Design review of a minibinder against MG029

The binder covered a surface of MG029, an uncharacterized protein from Mycoplasma genitalium, made up of an exposed strand edge, a neighbouring helical face with both nonpolar and polar side chains, and the C-terminal tail. All structures and changes in binding described here were predicted by computation; none was measured.

Target sequence: MKKILVIVYPEMNDVEYTNVMVVFSFIKTIQTTCYHHSLKKITASNGVVEVNNIVNTINLSEFDAVYIPGGIGATKHLDKDEKLLKTINYFKVNNLYLFAICDTPNVLFKHGIITKDEIYSSFPNPNLVMSENRSTAKVTVANKLITARSAGCALEFATVIVCTFLKDNTLNELVHKRLFGSEIKD

Starting binder, 79 residues: MPKSEIRRQVAEKLKRENGFDVDQGKSQVTQVGPGRYIVKAFPKKHSRRKFFGTDYLIVRVKVEDDEALIKTKELRENN

At the start, the binder's fourth strand paired with the target's strand edge, its second helix laid Phe52 against the helical face, and its first helix reached target Thr164, Asn169 and Asn172. All substitutions were in the binder. Each variant was made from and compared with the template, meaning the best design up to that point, and only a superior variant replaced it.

Glutamate 17 to serine, asparagine 18 to serine and lysine 50 to glutamine together left the score essentially unchanged. Binder Ser18 lacked the asparagine's hydrogen bonds to target Thr164 and Asn172, while position 50 exchanged a bond to target Asp186 for a backbone bond to Asn172. The original polar contacts therefore seemed replaceable.

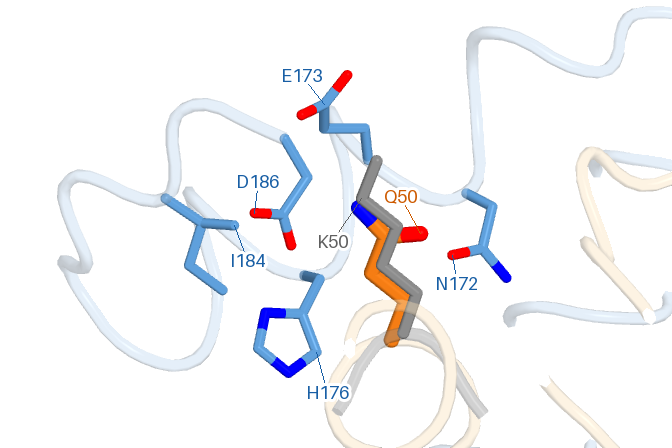
Lysine 50 to glutamine near target Asn172 and Asp186, with the old side chain gray, the new one orange and target residues blue. Only one of the repeated predictions is pictured each time, with dashes for its possible hydrogen bonds; a bond that most other predictions lack is treated as absent in the text.

A variant combining arginine 49 to asparagine, phenylalanine 52 to histidine and lysine 73 to histidine was inferior by the score. Binder Phe52 had nestled among target Leu155, Glu156, Thr159, His176, Leu179 and Phe180, whereas the more polar histidine kept only His176. Binder Asn49 merely grazed the target, and His73 preserved the strand pairing. Lost nonpolar packing was a likely cause, though no substitution was isolated.

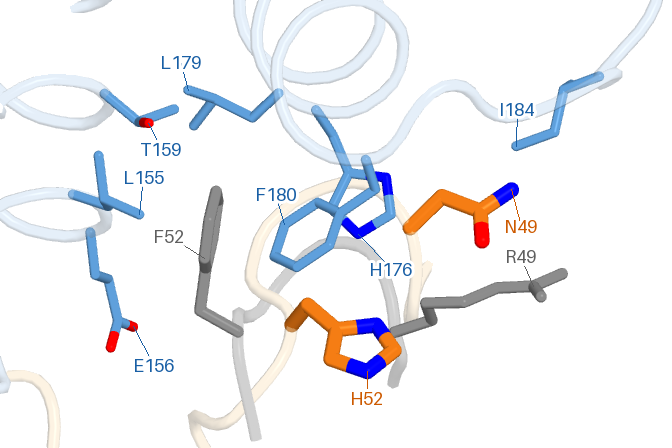
Phenylalanine 52 to histidine and arginine 49 to asparagine, with target Leu155, His176, Phe180 and Ile184.

On its own, phenylalanine 52 to lysine was predicted to destabilize the complex greatly. The binder could no longer be placed reliably, so its new contacts were unknown. A charged amine was presumably a poor replacement for an aromatic ring among the target's leucine and phenylalanine side chains.

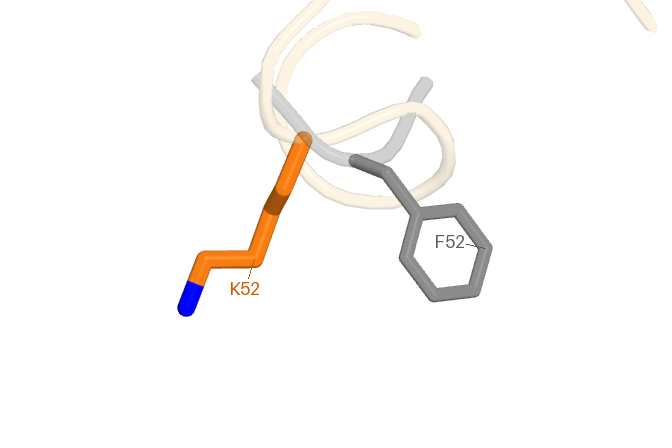
Phenylalanine 52 to lysine, with the old binder overlaid on the new pose and no target residue near enough to draw.

Proline 2 to leucine with phenylalanine 51 to proline was far inferior by the score. Position 2 made no lasting contact in either form, and position 51 only brushed the target. Proline lacks the amide hydrogen that a helix uses, however, and may have distorted the second helix. Consistent with this, binder Phe52 slipped away from target Leu155 and Glu156.

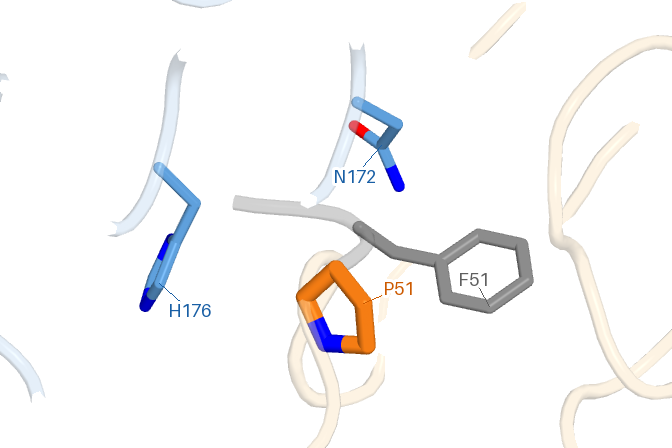
Phenylalanine 51 to proline beside target Asn172 and His176.

Changing lysine 45 to aspartate was predicted to be about neutral. Neither side chain engaged the target steadily from this loop, which probably explained the tolerance for reversed charge. Elsewhere, binder Lys50 met target Glu173, and binder Asn18 lost its hydrogen bond to target Thr164.

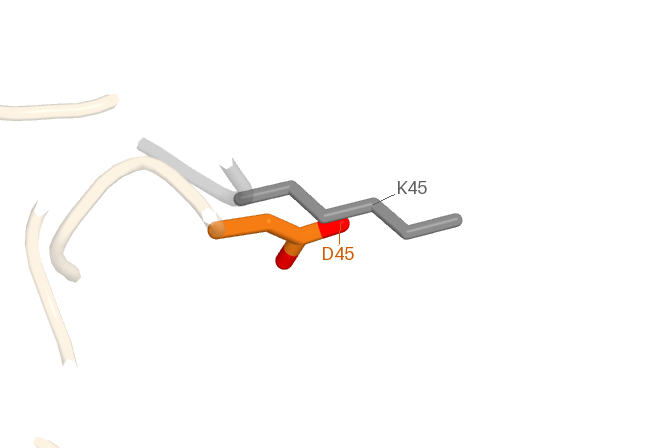
Lysine 45 to aspartate, with no target residue close enough to show.

Arginine 48 to leucine was predicted to stabilize the complex, and this variant became the template. The arginine, in the second helix, had found no steady partner, but leucine lay against target Asn172, Glu173 and His176. A compact nonpolar side chain can cover the carbon-bearing parts of polar residues, which may have been the benefit here. Binder Phe20 also gained contact with target Val160.

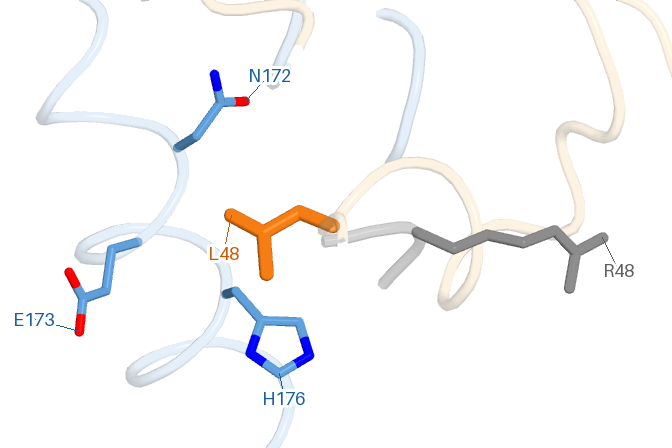
Arginine 48 to leucine by target Asn172, Glu173 and His176, with the old binder overlaid on the new pose.

Glutamate 17 to asparagine plus glycine 19 to asparagine proved far inferior by the score. Binder Asn17 gained a backbone hydrogen bond to target Asn169, but position 19 lost its bond to target Asn172, and binder Phe20 left target Val160. Glycine permits backbone angles that most residues resist, so replacing it may have disturbed the turn after the first helix, although the substitutions were not separated.

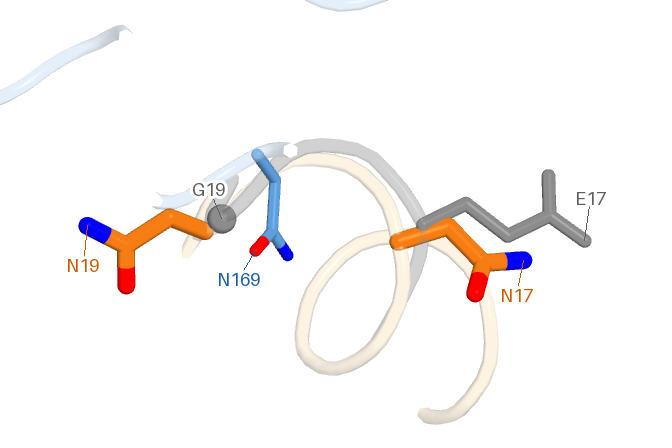
Glutamate 17 and glycine 19 each to asparagine near target Asn169, with the old binder overlaid on the new pose.

Together, lysine 15 to tyrosine, asparagine 18 to tyrosine and arginine 76 to valine were predicted to destabilize the complex. Binder Tyr15 kept the backbone bond to target Asn169, while Tyr18 traded a bond to target Thr164 for a backbone bond to Asn172. On the binder's fourth strand, the short, nonpolar Val76 lost arginine's hydrogen bonds to target Ser135 and Thr136. Either region could have contributed.

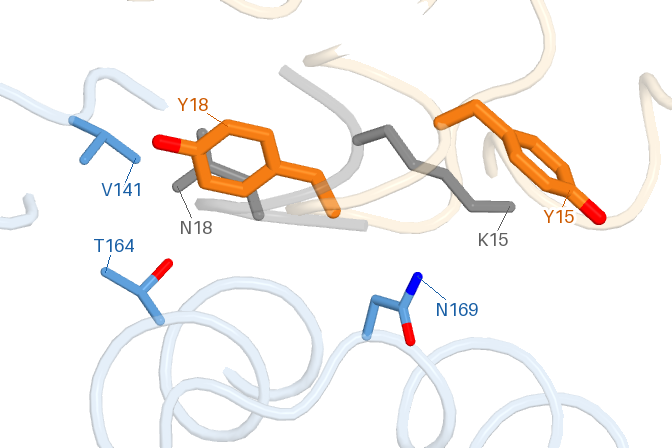
Asparagine 18 and lysine 15 each to tyrosine, with target Val141, Thr164 and Asn169.

Threonine 72 to tyrosine with leucine 75 to phenylalanine was inferior by the score. Both fourth-strand positions stayed engaged: Tyr72 still rested on target Ile119 and Ala142, and Phe75 kept the backbone pairing but shifted its packing from target Glu156 to Val160. Binder Phe20 lost its own contact with that valine, suggesting that the larger ring competed for the space.

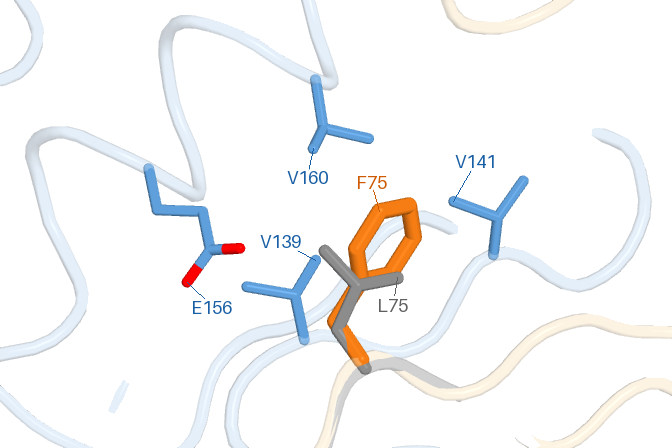
Leucine 75 to phenylalanine among target Val139, Val141, Glu156 and Val160.

The score hardly moved with leucine 48 to threonine, arginine 60 to tyrosine and leucine 75 to methionine, and the template was retained. Binder Thr48 still touched target His176 and hydrogen-bonded to Asn172. Binder Tyr60, in the third strand, covered target Ile119 as arginine had, and the flexible Met75 reproduced leucine's contacts. Each replacement appeared to do a similar job, though opposing effects could have cancelled.

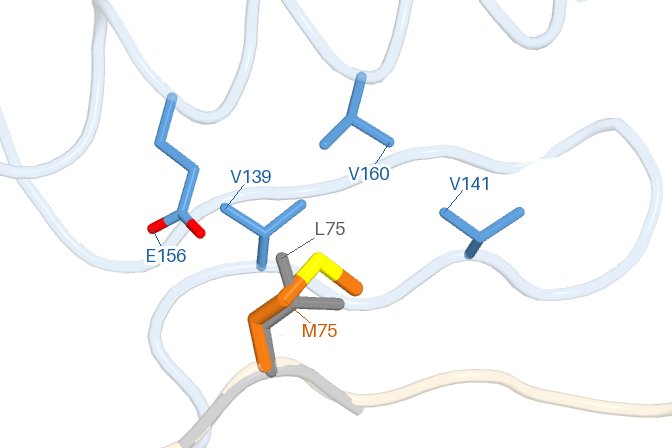
Leucine 75 to methionine among target Val139, Val141, Glu156 and Val160.

Threonine 72 to tyrosine, this time with lysine 73 to isoleucine, was superior by the score, and both were carried forward. The partners stayed the same: target Ile119 and Ala142 for binder Tyr72, and target Val141 for binder Ile73. Isoleucine favors strands and suits a valine neighbour, while tyrosine offers a broad packing surface, so either could have helped. The result also pointed to binder Phe75 as the likelier liability in the earlier pairing.

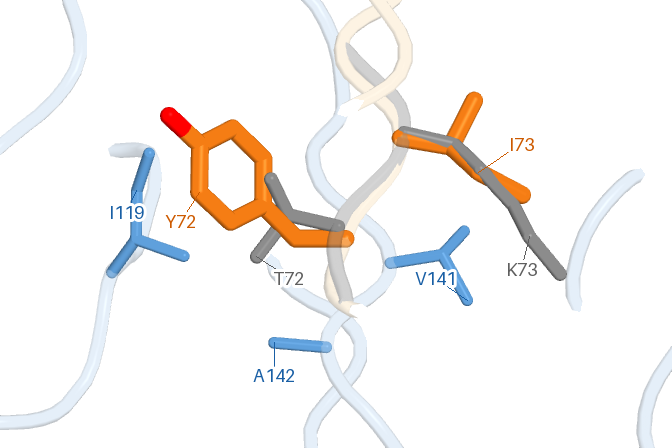
Threonine 72 to tyrosine and lysine 73 to isoleucine, with target Ile119, Val141 and Ala142.

Leucine 75 to threonine was predicted to destabilize the complex slightly. Threonine kept the strand pairing and packing partners and added hydrogen bonds to target Val139 and Glu156, while binder Leu48 lost contact with target Thr159 and His176. The new bonds apparently fell short of repaying the reduced nonpolar contact.

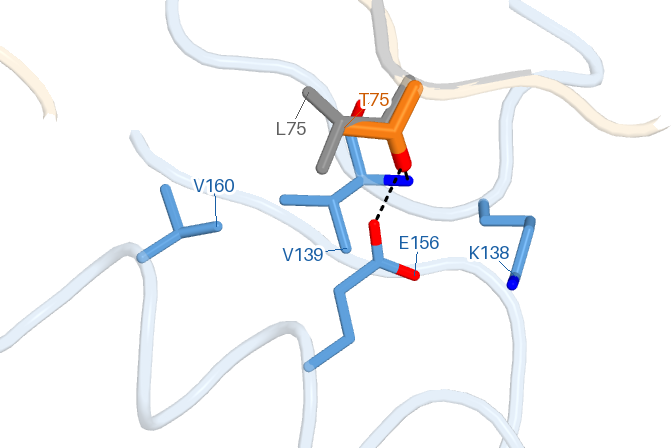
Leucine 75 to threonine beside target Lys138, Val139, Glu156 and Val160.

A variant carrying leucine 48 to asparagine, threonine 54 to tyrosine and lysine 71 to tyrosine was far inferior by the score. Binder Asn48 left the helical face for Glu183, Ile184 and Lys185 of the target's tail. Binder Tyr54 lost threonine's hydrogen bonds to target Lys138 and Glu156, and position 71 remained peripheral. Tail contacts seemed a poor exchange for the original ones.

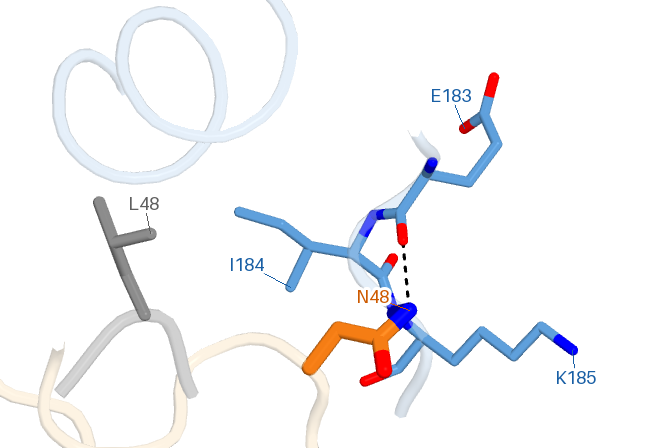
Leucine 48 to asparagine by target Glu183, Ile184 and Lys185, with the old binder overlaid on the new pose.

For phenylalanine 52 to leucine, the prediction was a less stable complex. Leucine still reached target Leu155, Glu156 and Phe180 but no longer Thr159, and binder Arg49 lost its bonds to target Glu156 and Thr159. Nonpolar character alone appeared insufficient without the ring's size and flat shape.

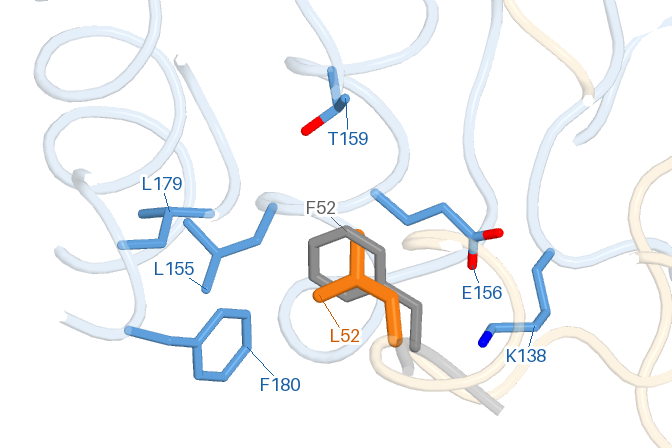
Phenylalanine 52 to leucine among target Leu155, Glu156, Thr159 and Phe180.

Aspartate 21 to asparagine, phenylalanine 51 to arginine and aspartate 65 to asparagine were jointly predicted to stabilize the complex, and all entered the template. Binder Phe51 had leaned on target His176 alone, whereas arginine lay along target His176 and Phe180 and hydrogen-bonded to His176 and Ser182. Its long carbon chain and polar tip plausibly suited this mixed surface. The new asparagines made little or no contact, but removing negative charges may also have mattered.

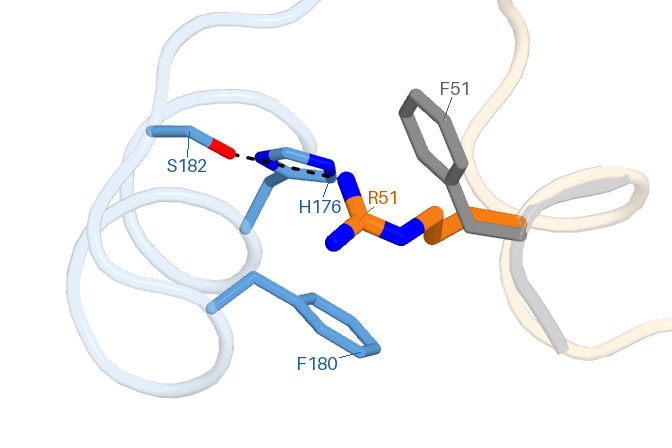
Phenylalanine 51 to arginine beside target His176, Phe180 and Ser182.

Leucine 48 to serine alone was inferior by the score. Serine hydrogen-bonded to target Asn172 but gave up leucine's packing against target Thr159 and His176. Threonine had kept the His176 contact in an earlier, neutral variant, so covering this face seemed to matter more than the hydrogen bond.

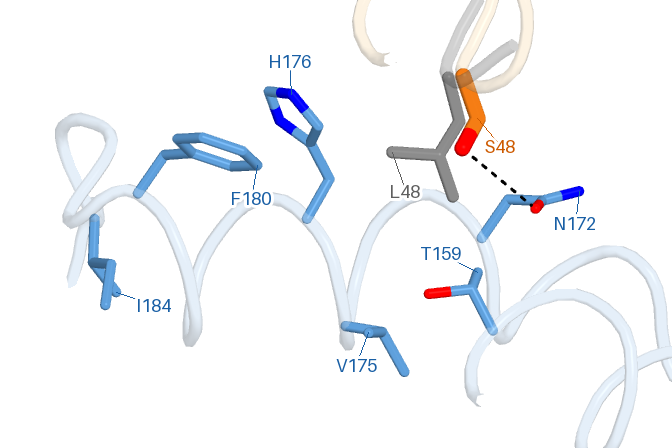
Leucine 48 to serine near target Thr159, Asn172 and His176.

Combining histidine 46 to lysine, threonine 54 to alanine and asparagine 78 to aspartate was predicted to destabilize the complex greatly. Binder position 46 moved from target Lys185 to Asp186, and position 78 stayed out of contact. Alanine had no hydroxyl to bond with target Lys138 and Glu156, a plausible but unisolated cause. Added contacts with the target's tail again failed to compensate.

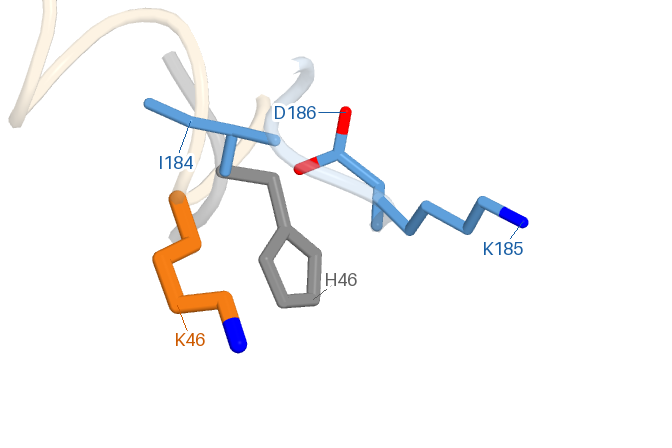
Histidine 46 to lysine near target Ile184, Lys185 and Asp186.

Arginine 16 to leucine, glutamate 17 to tyrosine and threonine 54 to aspartate gave a variant far inferior by the score. Binder Leu16 only skimmed the target, and Tyr17 replaced a salt bridge to target Lys167 with packing there and backbone bonding to Thr164. Binder Asp54 lost threonine's links to target Lys138 and Glu156, perhaps repelled by the glutamate, though the first-helix changes could have shared the blame.

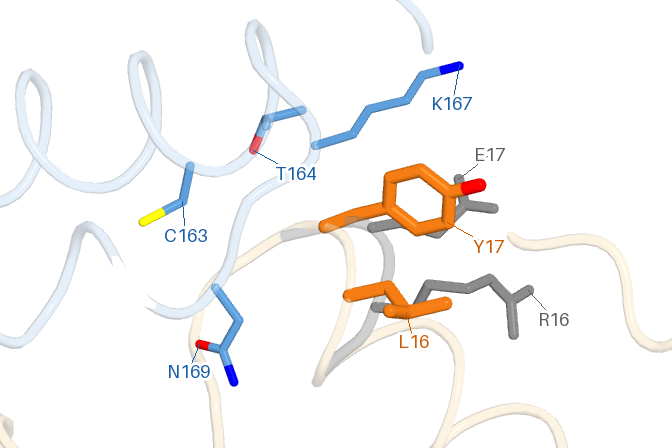
Glutamate 17 to tyrosine and arginine 16 to leucine, with target Cys163, Thr164, Lys167 and Asn169.

Arginine 51 to phenylalanine with leucine 75 to phenylalanine was predicted to be strongly destabilizing. Binder Phe51 still lay against target His176 and Phe180 but could not make arginine's hydrogen bonds, and binder Phe75 again shifted from target Glu156 to Val160. Both changes matched earlier signs of a poorer fit, but their shares were unresolved.

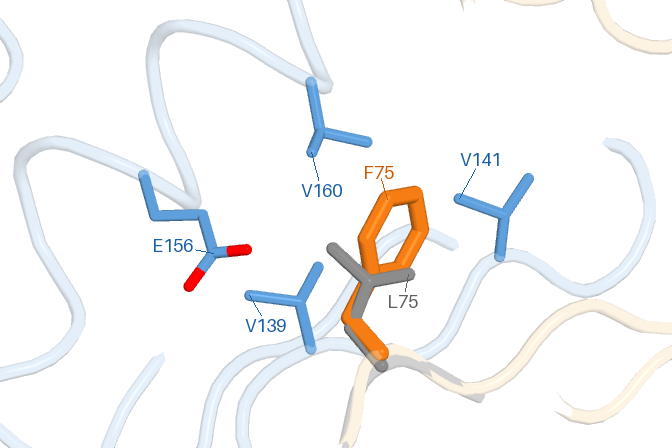
Leucine 75 to phenylalanine, shown with target Val139, Val141, Glu156 and Val160.

The best design carried aspartate 21 to asparagine, arginine 48 to leucine, phenylalanine 51 to arginine, aspartate 65 to asparagine, threonine 72 to tyrosine and lysine 73 to isoleucine. It was far superior to the start by the score, and its interface was predicted with confidence.

Final binder: MPKSEIRRQVAEKLKRENGFNVDQGKSQVTQVGPGRYIVKAFPKKHSLRKRFGTDYLIVRVKVENDEALIKYIELRENN

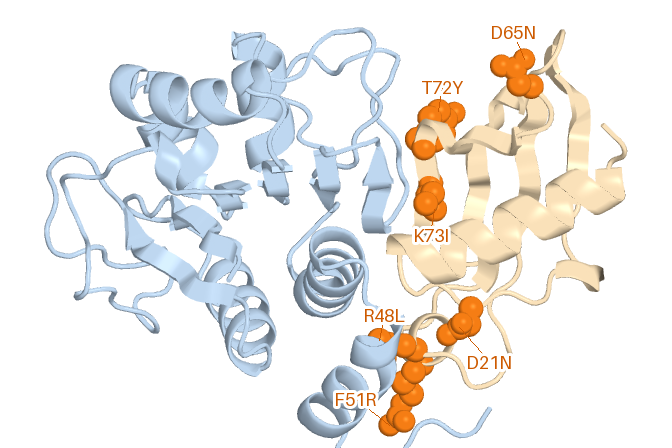
The whole final complex, with the target pale blue, the binder pale orange and side chains that differ from the start as orange spheres.

On the target's helical face, the predictions favored phenylalanine at binder position 52, set against target Leu155, Thr159 and Phe180, and a leucine-sized nonpolar side chain at binder position 48. Single substitutions supported both. Evidence from combined substitutions favored arginine at 51, for packing plus hydrogen bonding, and threonine at 54, bridging target Lys138 and Glu156. Every variant that replaced that threonine was far inferior, though each had other changes.

Along the target's strand edge, the predictions favored intact backbone pairing through binder positions 73 and 75, tyrosine and isoleucine together at 72 and 73, and leucine, or possibly methionine, at 75. The best design also kept binder Arg76 bonded to target Ser135 and Thr136. The predictions weighed against lysine or a smaller side chain at binder position 52 and serine at 48 and, less directly, against phenylalanine at 75, proline at 51, replacing Gly19, and trading contact with the target's helical face for contact with its tail.